A nanobody against the flagellar protein FliT

The nanobody covered a largely helical surface of FliT from an unclassified Mariprofundus, where hydrophobic side chains lie among amides and acids beside a short loop.

Target sequence: MKTSPDAVQDQISGCLKALDGLNRCIRGRNWAKLGERDRALNSAMNQLQISVEKLPNLDDNLISQLQSLNLQFRRTQRKLSSLIRAAESDIASLEKGMRKVAMIREALDG

Starting nanobody: DVQLQASGGGSVQAGGSLRLSCVASQNVLDIVLMGWYRQVPGSQRERVALILVAIPSYAGSVEGRFTISRDNAKNSIYLQMNNLKPEDSAVYYCRAYSRGSYWGQGTQVTVSS

Structure prediction before any mutation:
């Protein structure tokens, strides 16, 4: 099936929906669904790349939509990275606290 | 218009590595889709790697061995080619897709047995 500008616009809409889903997971700290939503976004973006390559030309409207999608995607990825780094820092703090508790317990038992 | 200048080709032994560079005349962030293609004499240009955003995609024959990346500070994209095989020998072209499709000059990659 040949790719058309209308098909690419539908795919952009799908990517935006996937981005919204991932952004809601990030805001809600929904760790259980983050992986699923990230994979859905990546799959949608990959299909979009293939379709855009097959178009003979991109009009200014499609270029503007793709540029906007690119900026939104990058913003979401930065938010996700920041969330993951914050969680890693919290885990490190807990592990440090657990080591301190273990040392105190050892000292008390000795 | 976007002007592209590709470099980094050369001759290497099988199993070796090369890194191709493509410098764009315009801000890479304003370019929607970029990629690398290759062509052997008597064949059509074939897609090697694409990058639309931060998500790369690769032809199956190079997956795991080649990596496409983008450096906004240098207005460039790269193709890191590892574990090269004689069948990777070709002229490599970078492509940028914005209002139209723009091609760089080819850079020859030759992999000896």
């Amino acid at each position: 099936m040949k790719t058309s500008p209308d098909a690419v616009q539908d795919q952009i809409s799908g990517c935006l929906k996937a981005l919204d889903g991932l952004n809601r997971c990030i805001r809600g700290r929904n760790w259980a669904k983050l992986g699923e939503r990230d994979r859905a976004l990546n799959s949608a973006m990959n299909q979009l790349q293939i379709s855009v390559e097959k178009l003979p030309n991109l009009d200014d409207n499609l270029i503007s939509q793709l540029q906007s999608l690119n900026l939104q995607f990058r913003r979401t990825q930065r938010k996700l990275s920041s969330l993951i780094r914050a969680a890693e820092s919290d885990i490190a703090s807990l592990e440090k606290g657990m080591r301190k508790v273990a040392m105190i317990r050892e000292a008390l038992d000795g | 218009d976007v002007q592209l200048q590709a470099s980094g080709g050369g001759s290497v032994q099988a199993g070796g590595s090369l890194r191709l560079s493509c410098v764009a005349s315009q801000n890479v962030l304003d370019i929607v889709l970029m990629g690398w293609y290759r062509q052997v004499p008597g064949s059509q240009r074939e897609r090697v790697a694409l990058i639309l955003v931060a998500i790369p995609s690769y032809a199956g024959s190079v997956e795991g061995r080649f990596t496409i990346s983008r450096d906004n500070a240098k207005n460039s994209i790269y193709l890191q080619m590892n574990n090269l095989k004689p069948e990777d020998s070709a002229v490599y072209y970078c492509r940028a897709y914005s209002r139209g499709s723009y091609w760089g000059q080819g850079t020859q990659v030759t992999v000896s047995s």

Numbering is sequential along each chain, and all mutations were in the nanobody. The complexes were modelled and the binding outcomes predicted from them, with nothing measured.

At the start, CDR2 lay against the target's Met45, Leu48, Gln49, Asn70 and Phe73. The nanobody's framework residues Tyr37 and Arg47 engaged the target's Glu53, while Arg99 in CDR3 paired with the target's Asp60.

There was reason to expect that tyrosine 97 to phenylalanine with serine 98 to tyrosine would leave binding about the same. Without its hydroxyl, CDR3 residue 97 lost hydrogen bonds to the target's loop backbone and packed on the target's Glu53 instead. Tyr98 only grazed FliT. The starting design remained the running best.

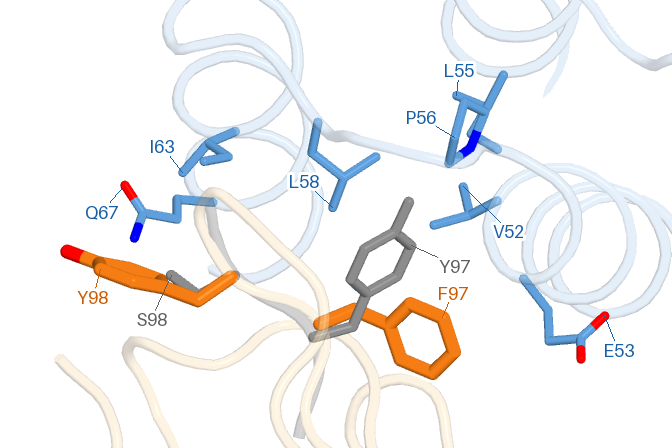
Tyrosine 97 to phenylalanine and serine 98 to tyrosine near the target's Val52, Glu53 and Leu58, with old side chains gray, new ones orange and target residues blue. Only one of the repeated predictions is pictured each time, with dashes for its possible hydrogen bonds; the discussion ignores those that don't recur across predictions.

For predicted binding, isoleucine 55 to tryptophan with tyrosine 97 to isoleucine was highly beneficial. In CDR2, Trp55 kept its predecessor's contacts with the target's Met45, Phe73 and Gln49, perhaps covering them more fully with its broad ring. Ile97 gave up the loop hydrogen bonds and packed on the target's Glu53 and Leu58. The credit could not be divided, and both mutations were carried forward.

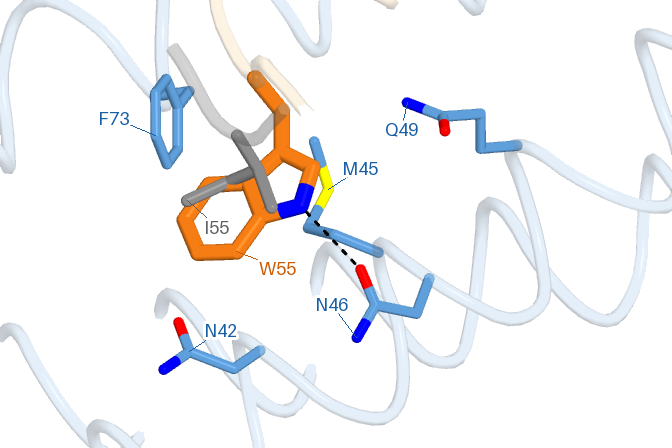
Isoleucine 55 to tryptophan beside the target's Met45, Gln49 and Phe73.

Next came valine 53 to leucine with serine 98 to arginine, and modelled binding held steady. The longer CDR2 leucine reached beyond the target's Asn70 to Leu66 and Gln67, but residue 98 lost a backbone hydrogen bond to the target's Leu58. The effects may have cancelled, and neither mutation was kept.

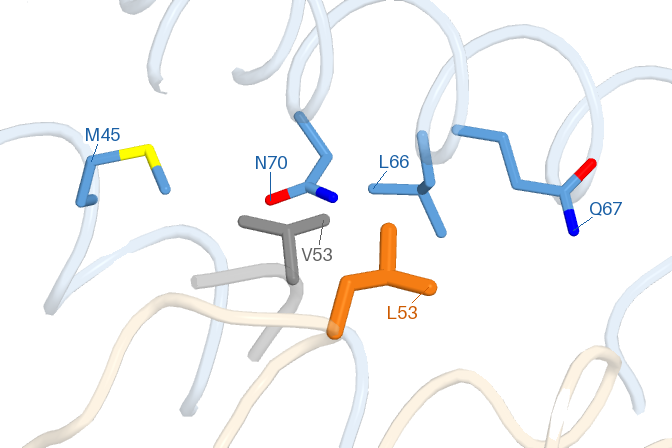
Valine 53 to leucine near the target's Leu66, Gln67 and Asn70.

With leucine 50 to alanine and serine 57 to lysine, affinity would probably stay put. In CDR2, the short alanine largely let go of the target's Gln49, while the lysine traded serine's hydrogen bond to Gln49 for one to Asn46 and packed on both. The running best was unchanged.

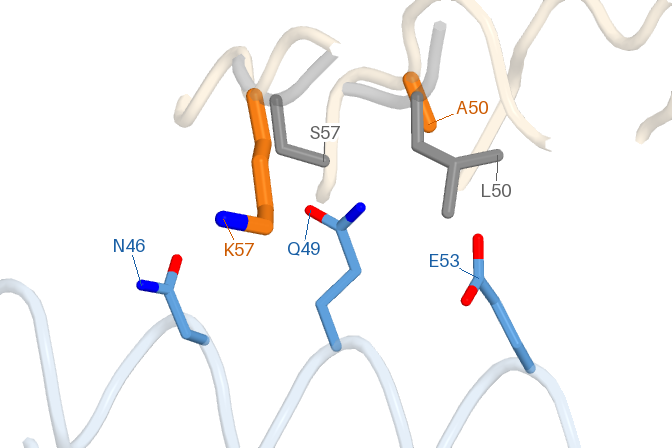
Leucine 50 to alanine and serine 57 to lysine by the target's Asn46, Gln49 and Glu53.

Aspartate 30 to glutamate with serine 57 to glutamate sharply weakened predicted affinity and was dropped. The complex could not be modelled reliably. Asp30 in CDR1 had only brushed FliT, whereas Ser57 had bonded to the target's Gln49, so added negative charge near an already acidic surface was a possible cause.

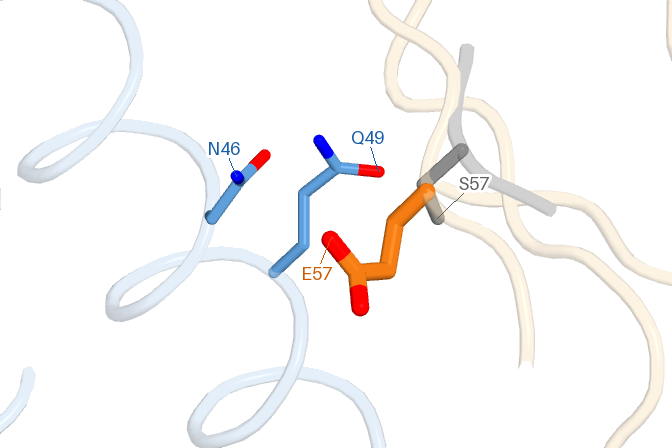
Serine 57 to glutamate with the target's Asn46 and Gln49.

Alanine 54 to tryptophan with serine 57 to histidine was expected to make binding neither stronger nor weaker. Each CDR2 residue exchanged a hydrogen bond, to the target's Asn70 and Gln49 respectively, for packing, on Arg74 and Ile50. The trade appeared even, and the mutant was set aside.

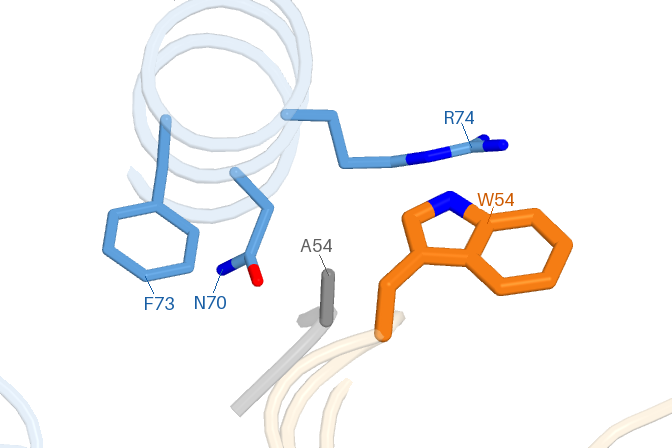
Alanine 54 to tryptophan near the target's Asn70, Phe73 and Arg74.

Proline 56 to isoleucine with serine 57 to asparagine was, by prediction, very beneficial. The mutated residues' contacts did not explain it: position 56 never settled against FliT, and the asparagine only skimmed the target's Asn46 and Gln49. Removing proline may have let CDR2 reseat, since residues 52, 53 and 54 gained packing on the target's Met45, Leu66 and Arg74. This mutant became the running best.

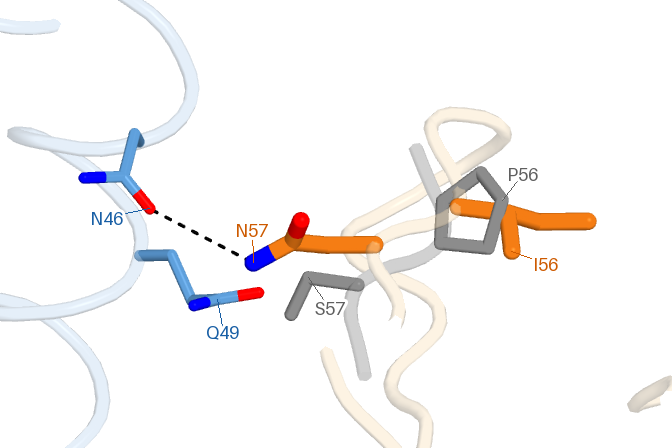
Proline 56 to isoleucine and serine 57 to asparagine by the target's Asn46 and Gln49.

The following mutant combined leucine 50 to tyrosine with leucine 52 to threonine, and computed binding worsened greatly. No dependable placement emerged. Both leucines had rested on the target's Gln49, and Leu52 also on Met45 and Leu48, nonpolar partners that a small polar threonine would plausibly cover poorly. The leucines stayed.

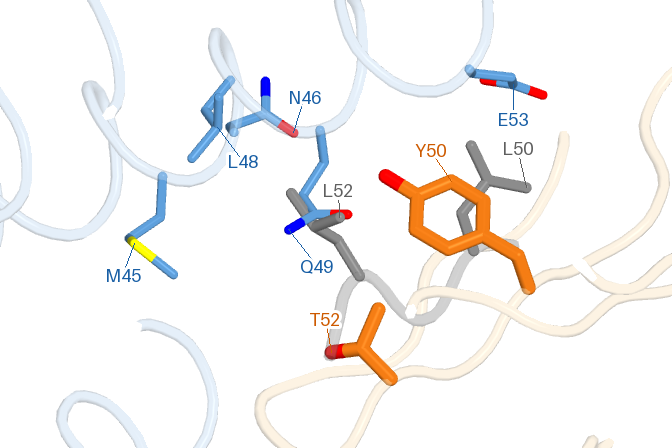
Leucine 50 to tyrosine and leucine 52 to threonine near the target's Met45, Leu48 and Gln49.

Given leucine 52 to phenylalanine and arginine 99 to asparagine, affinity would probably fall steeply. The phenylalanine kept leucine's contacts and added the target's Val52 and Leu66. The short, neutral asparagine, however, lost the salt bridge to the target's Asp60, the backbone bond to Leu58 and the packing on Ile63. That looked the likelier cause, and the pair was discarded.

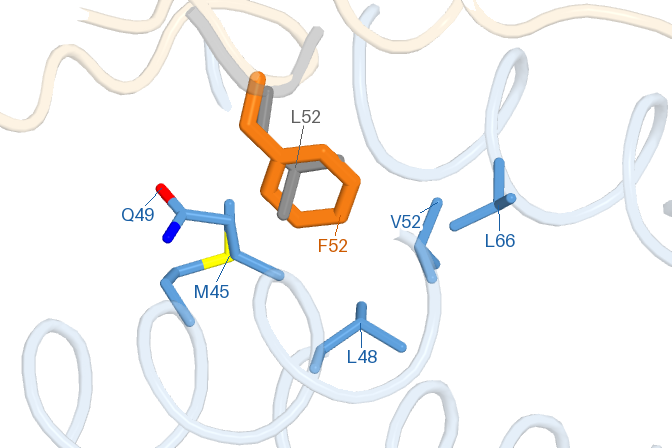
Leucine 52 to phenylalanine among the target's Met45, Leu48, Val52 and Leu66.

Leucine 33 to isoleucine with asparagine 57 to threonine lowered predicted affinity substantially. CDR1 residue 33 still packed on the target's Val52, and the threonine gained hydrogen bonds to Asn46 and Gln49. These may have come at their neighbours' expense, as the nanobody's Trp55 lost contacts with the target's Asn42 and Gln49, and its Leu52 left Met45. Neither mutation was retained.

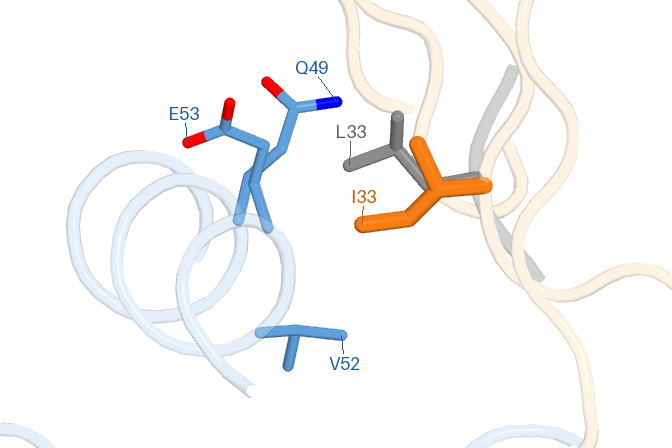
Leucine 33 to isoleucine beside the target's Gln49, Val52 and Glu53.

There were grounds to expect much weaker binding from valine 53 to isoleucine with serine 101 to isoleucine. The valine had packed on the target's Leu66 and Asn70, while the CDR3 serine had scarcely met Pro56. The mutant's position on FliT was too uncertain for contacts to explain the loss, and the running best stood.

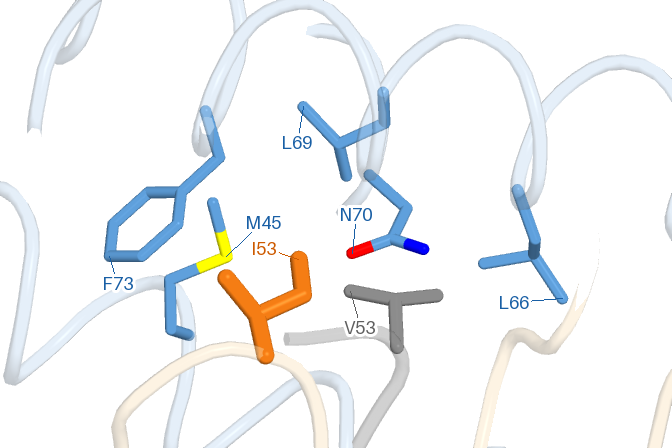
Valine 53 to isoleucine near the target's Leu66, Leu69 and Asn70.

For modelled binding, leucine 52 to phenylalanine with valine 53 to leucine was beneficial. The ring added the target's Val52 to its partners, and the leucine added Leu69, suggesting a fuller fit against the hydrophobic helical face. Phenylalanine's presence here also pointed to losing Arg99 as the trouble in its earlier pairing. Both mutations joined the running best.

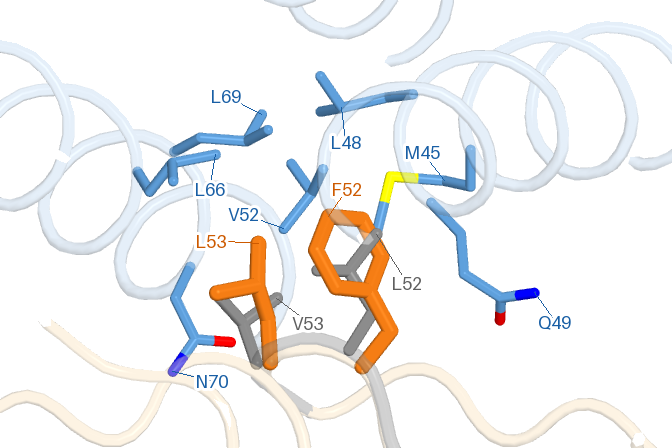
Leucine 52 to phenylalanine and valine 53 to leucine against the target's Met45, Val52, Leu66 and Leu69.

Then came phenylalanine 52 to lysine with arginine 95 to lysine, and predicted binding worsened severely, with no trustworthy complex. One mutation put a charge where a ring had met nonpolar side chains. The other removed a CDR3 guanidinium that had engaged both side chain and backbone of the target's Glu53. Either could have been costly, and both were dropped.

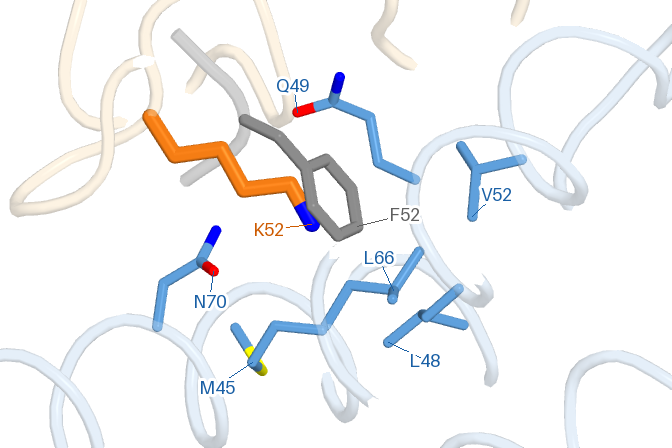
Phenylalanine 52 to lysine near the target's Met45, Leu48 and Val52.

With valine 32 to glycine and isoleucine 97 to valine, affinity was likely to decrease markedly. CDR1 residue 32 lost its packing on the target's Leu66, and the smaller residue 97 shifted from the target's Val52 and Glu53 to Leu58. The nanobody's Arg95 also lost its salt bridge. Trimming these side chains apparently loosened the fit, and the mutant was not kept.

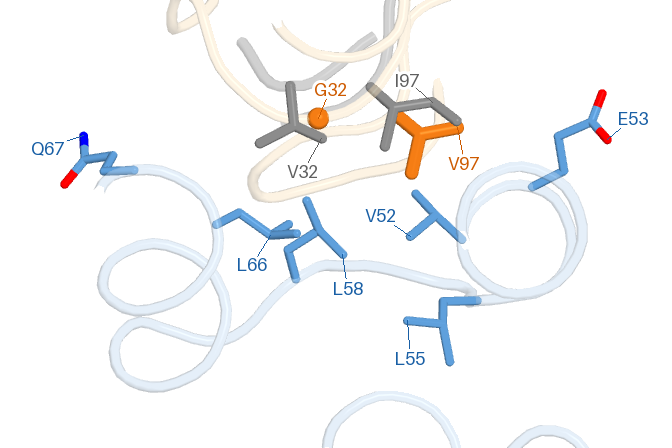
Valine 32 to glycine and isoleucine 97 to valine by the target's Val52, Glu53, Leu58 and Leu66.

Alanine 54 to glutamine with arginine 99 to tyrosine weakened computed affinity. Residue 54 lost its backbone hydrogen bond to the target's Asn70. The tyrosine preserved contact with the target's Leu58 and Ile63 but offered Asp60 a hydrogen bond in place of a salt bridge, and the nanobody's Arg95 lost its own bridge. Poorer charge pairing may have mattered, and the running best stayed.

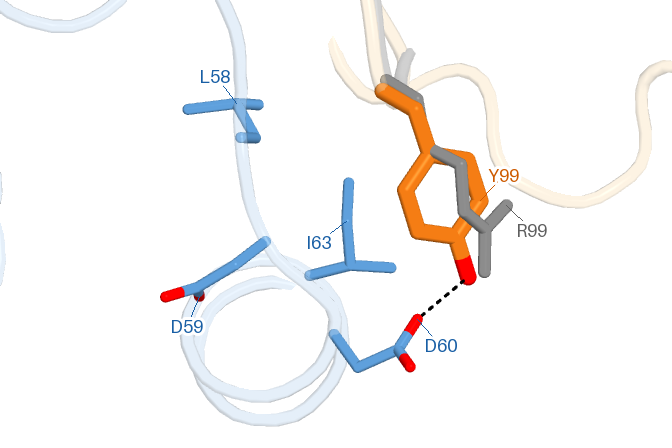
Arginine 99 to tyrosine beside the target's Leu58, Asp60 and Ile63.

Leucine 53 to glutamate with isoleucine 97 to glutamate was expected to make binding far weaker. The model gave no credible arrangement. One carboxylate would have faced the target's Leu66 and Leu69, and the other its Val52 and Glu53, suggesting buried charge and repulsion. Neither was adopted.

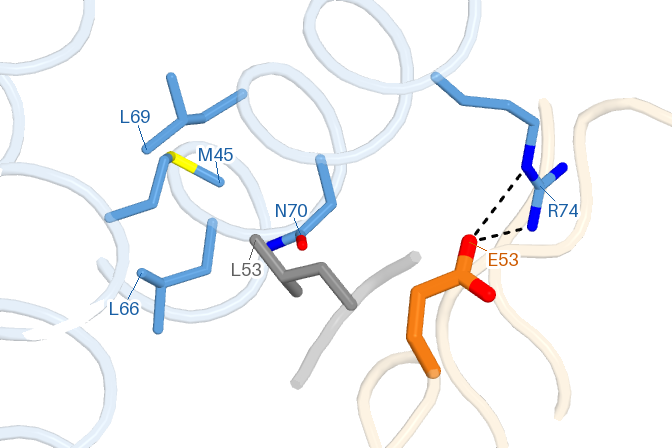
Leucine 53 to glutamate near the target's Leu66, Leu69 and Asn70.

The best design overall carried Phe52, Leu53, Trp55, Ile56, Asn57 and Ile97. Its interface was modelled with confidence, and it was predicted to bind far better than the starting nanobody.

Final nanobody: DVQLQASGGGSVQAGGSLRLSCVASQNVLDIVLMGWYRQVPGSQRERVALIFLAWINYAGSVEGRFTISRDNAKNSIYLQMNNLKPEDSAVYYCRAISRGSYWGQGTQVTVSS

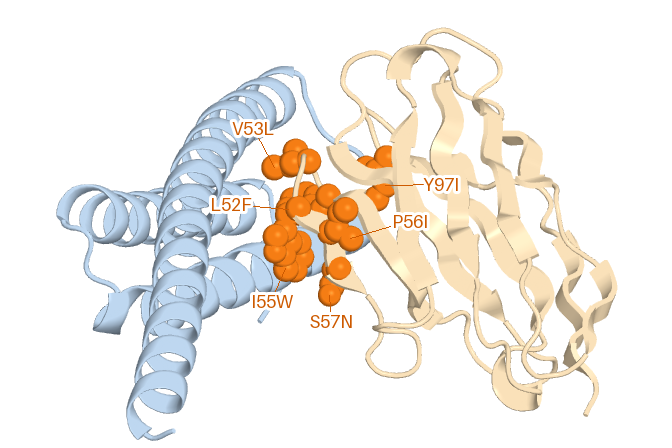
The whole final complex, with FliT pale blue, the nanobody pale orange and side chains differing from the start as orange spheres.

The predictions favored a hydrophobic CDR2, with phenylalanine 52 over the target's Met45, Leu48 and Val52, leucine 53 against Leu66 and Leu69, and tryptophan 55 across Met45 and Phe73. Isoleucine 56 and asparagine 57 were favored as a pair, the asparagine finally bonding to the target's Asn46. Around this core, the nanobody's Val32 and Ile97 supplied aliphatic packing, while its arginines 47 and 95 met the target's Glu53 and arginine 99 met Asp60. Because mutations came in pairs, these single-position preferences remain inferences. The predictions argued against polar or charged side chains at nanobody positions 52 and 53, acids at 57 or 97, shrinking 32 and 97 together, and replacing arginine 95 or 99.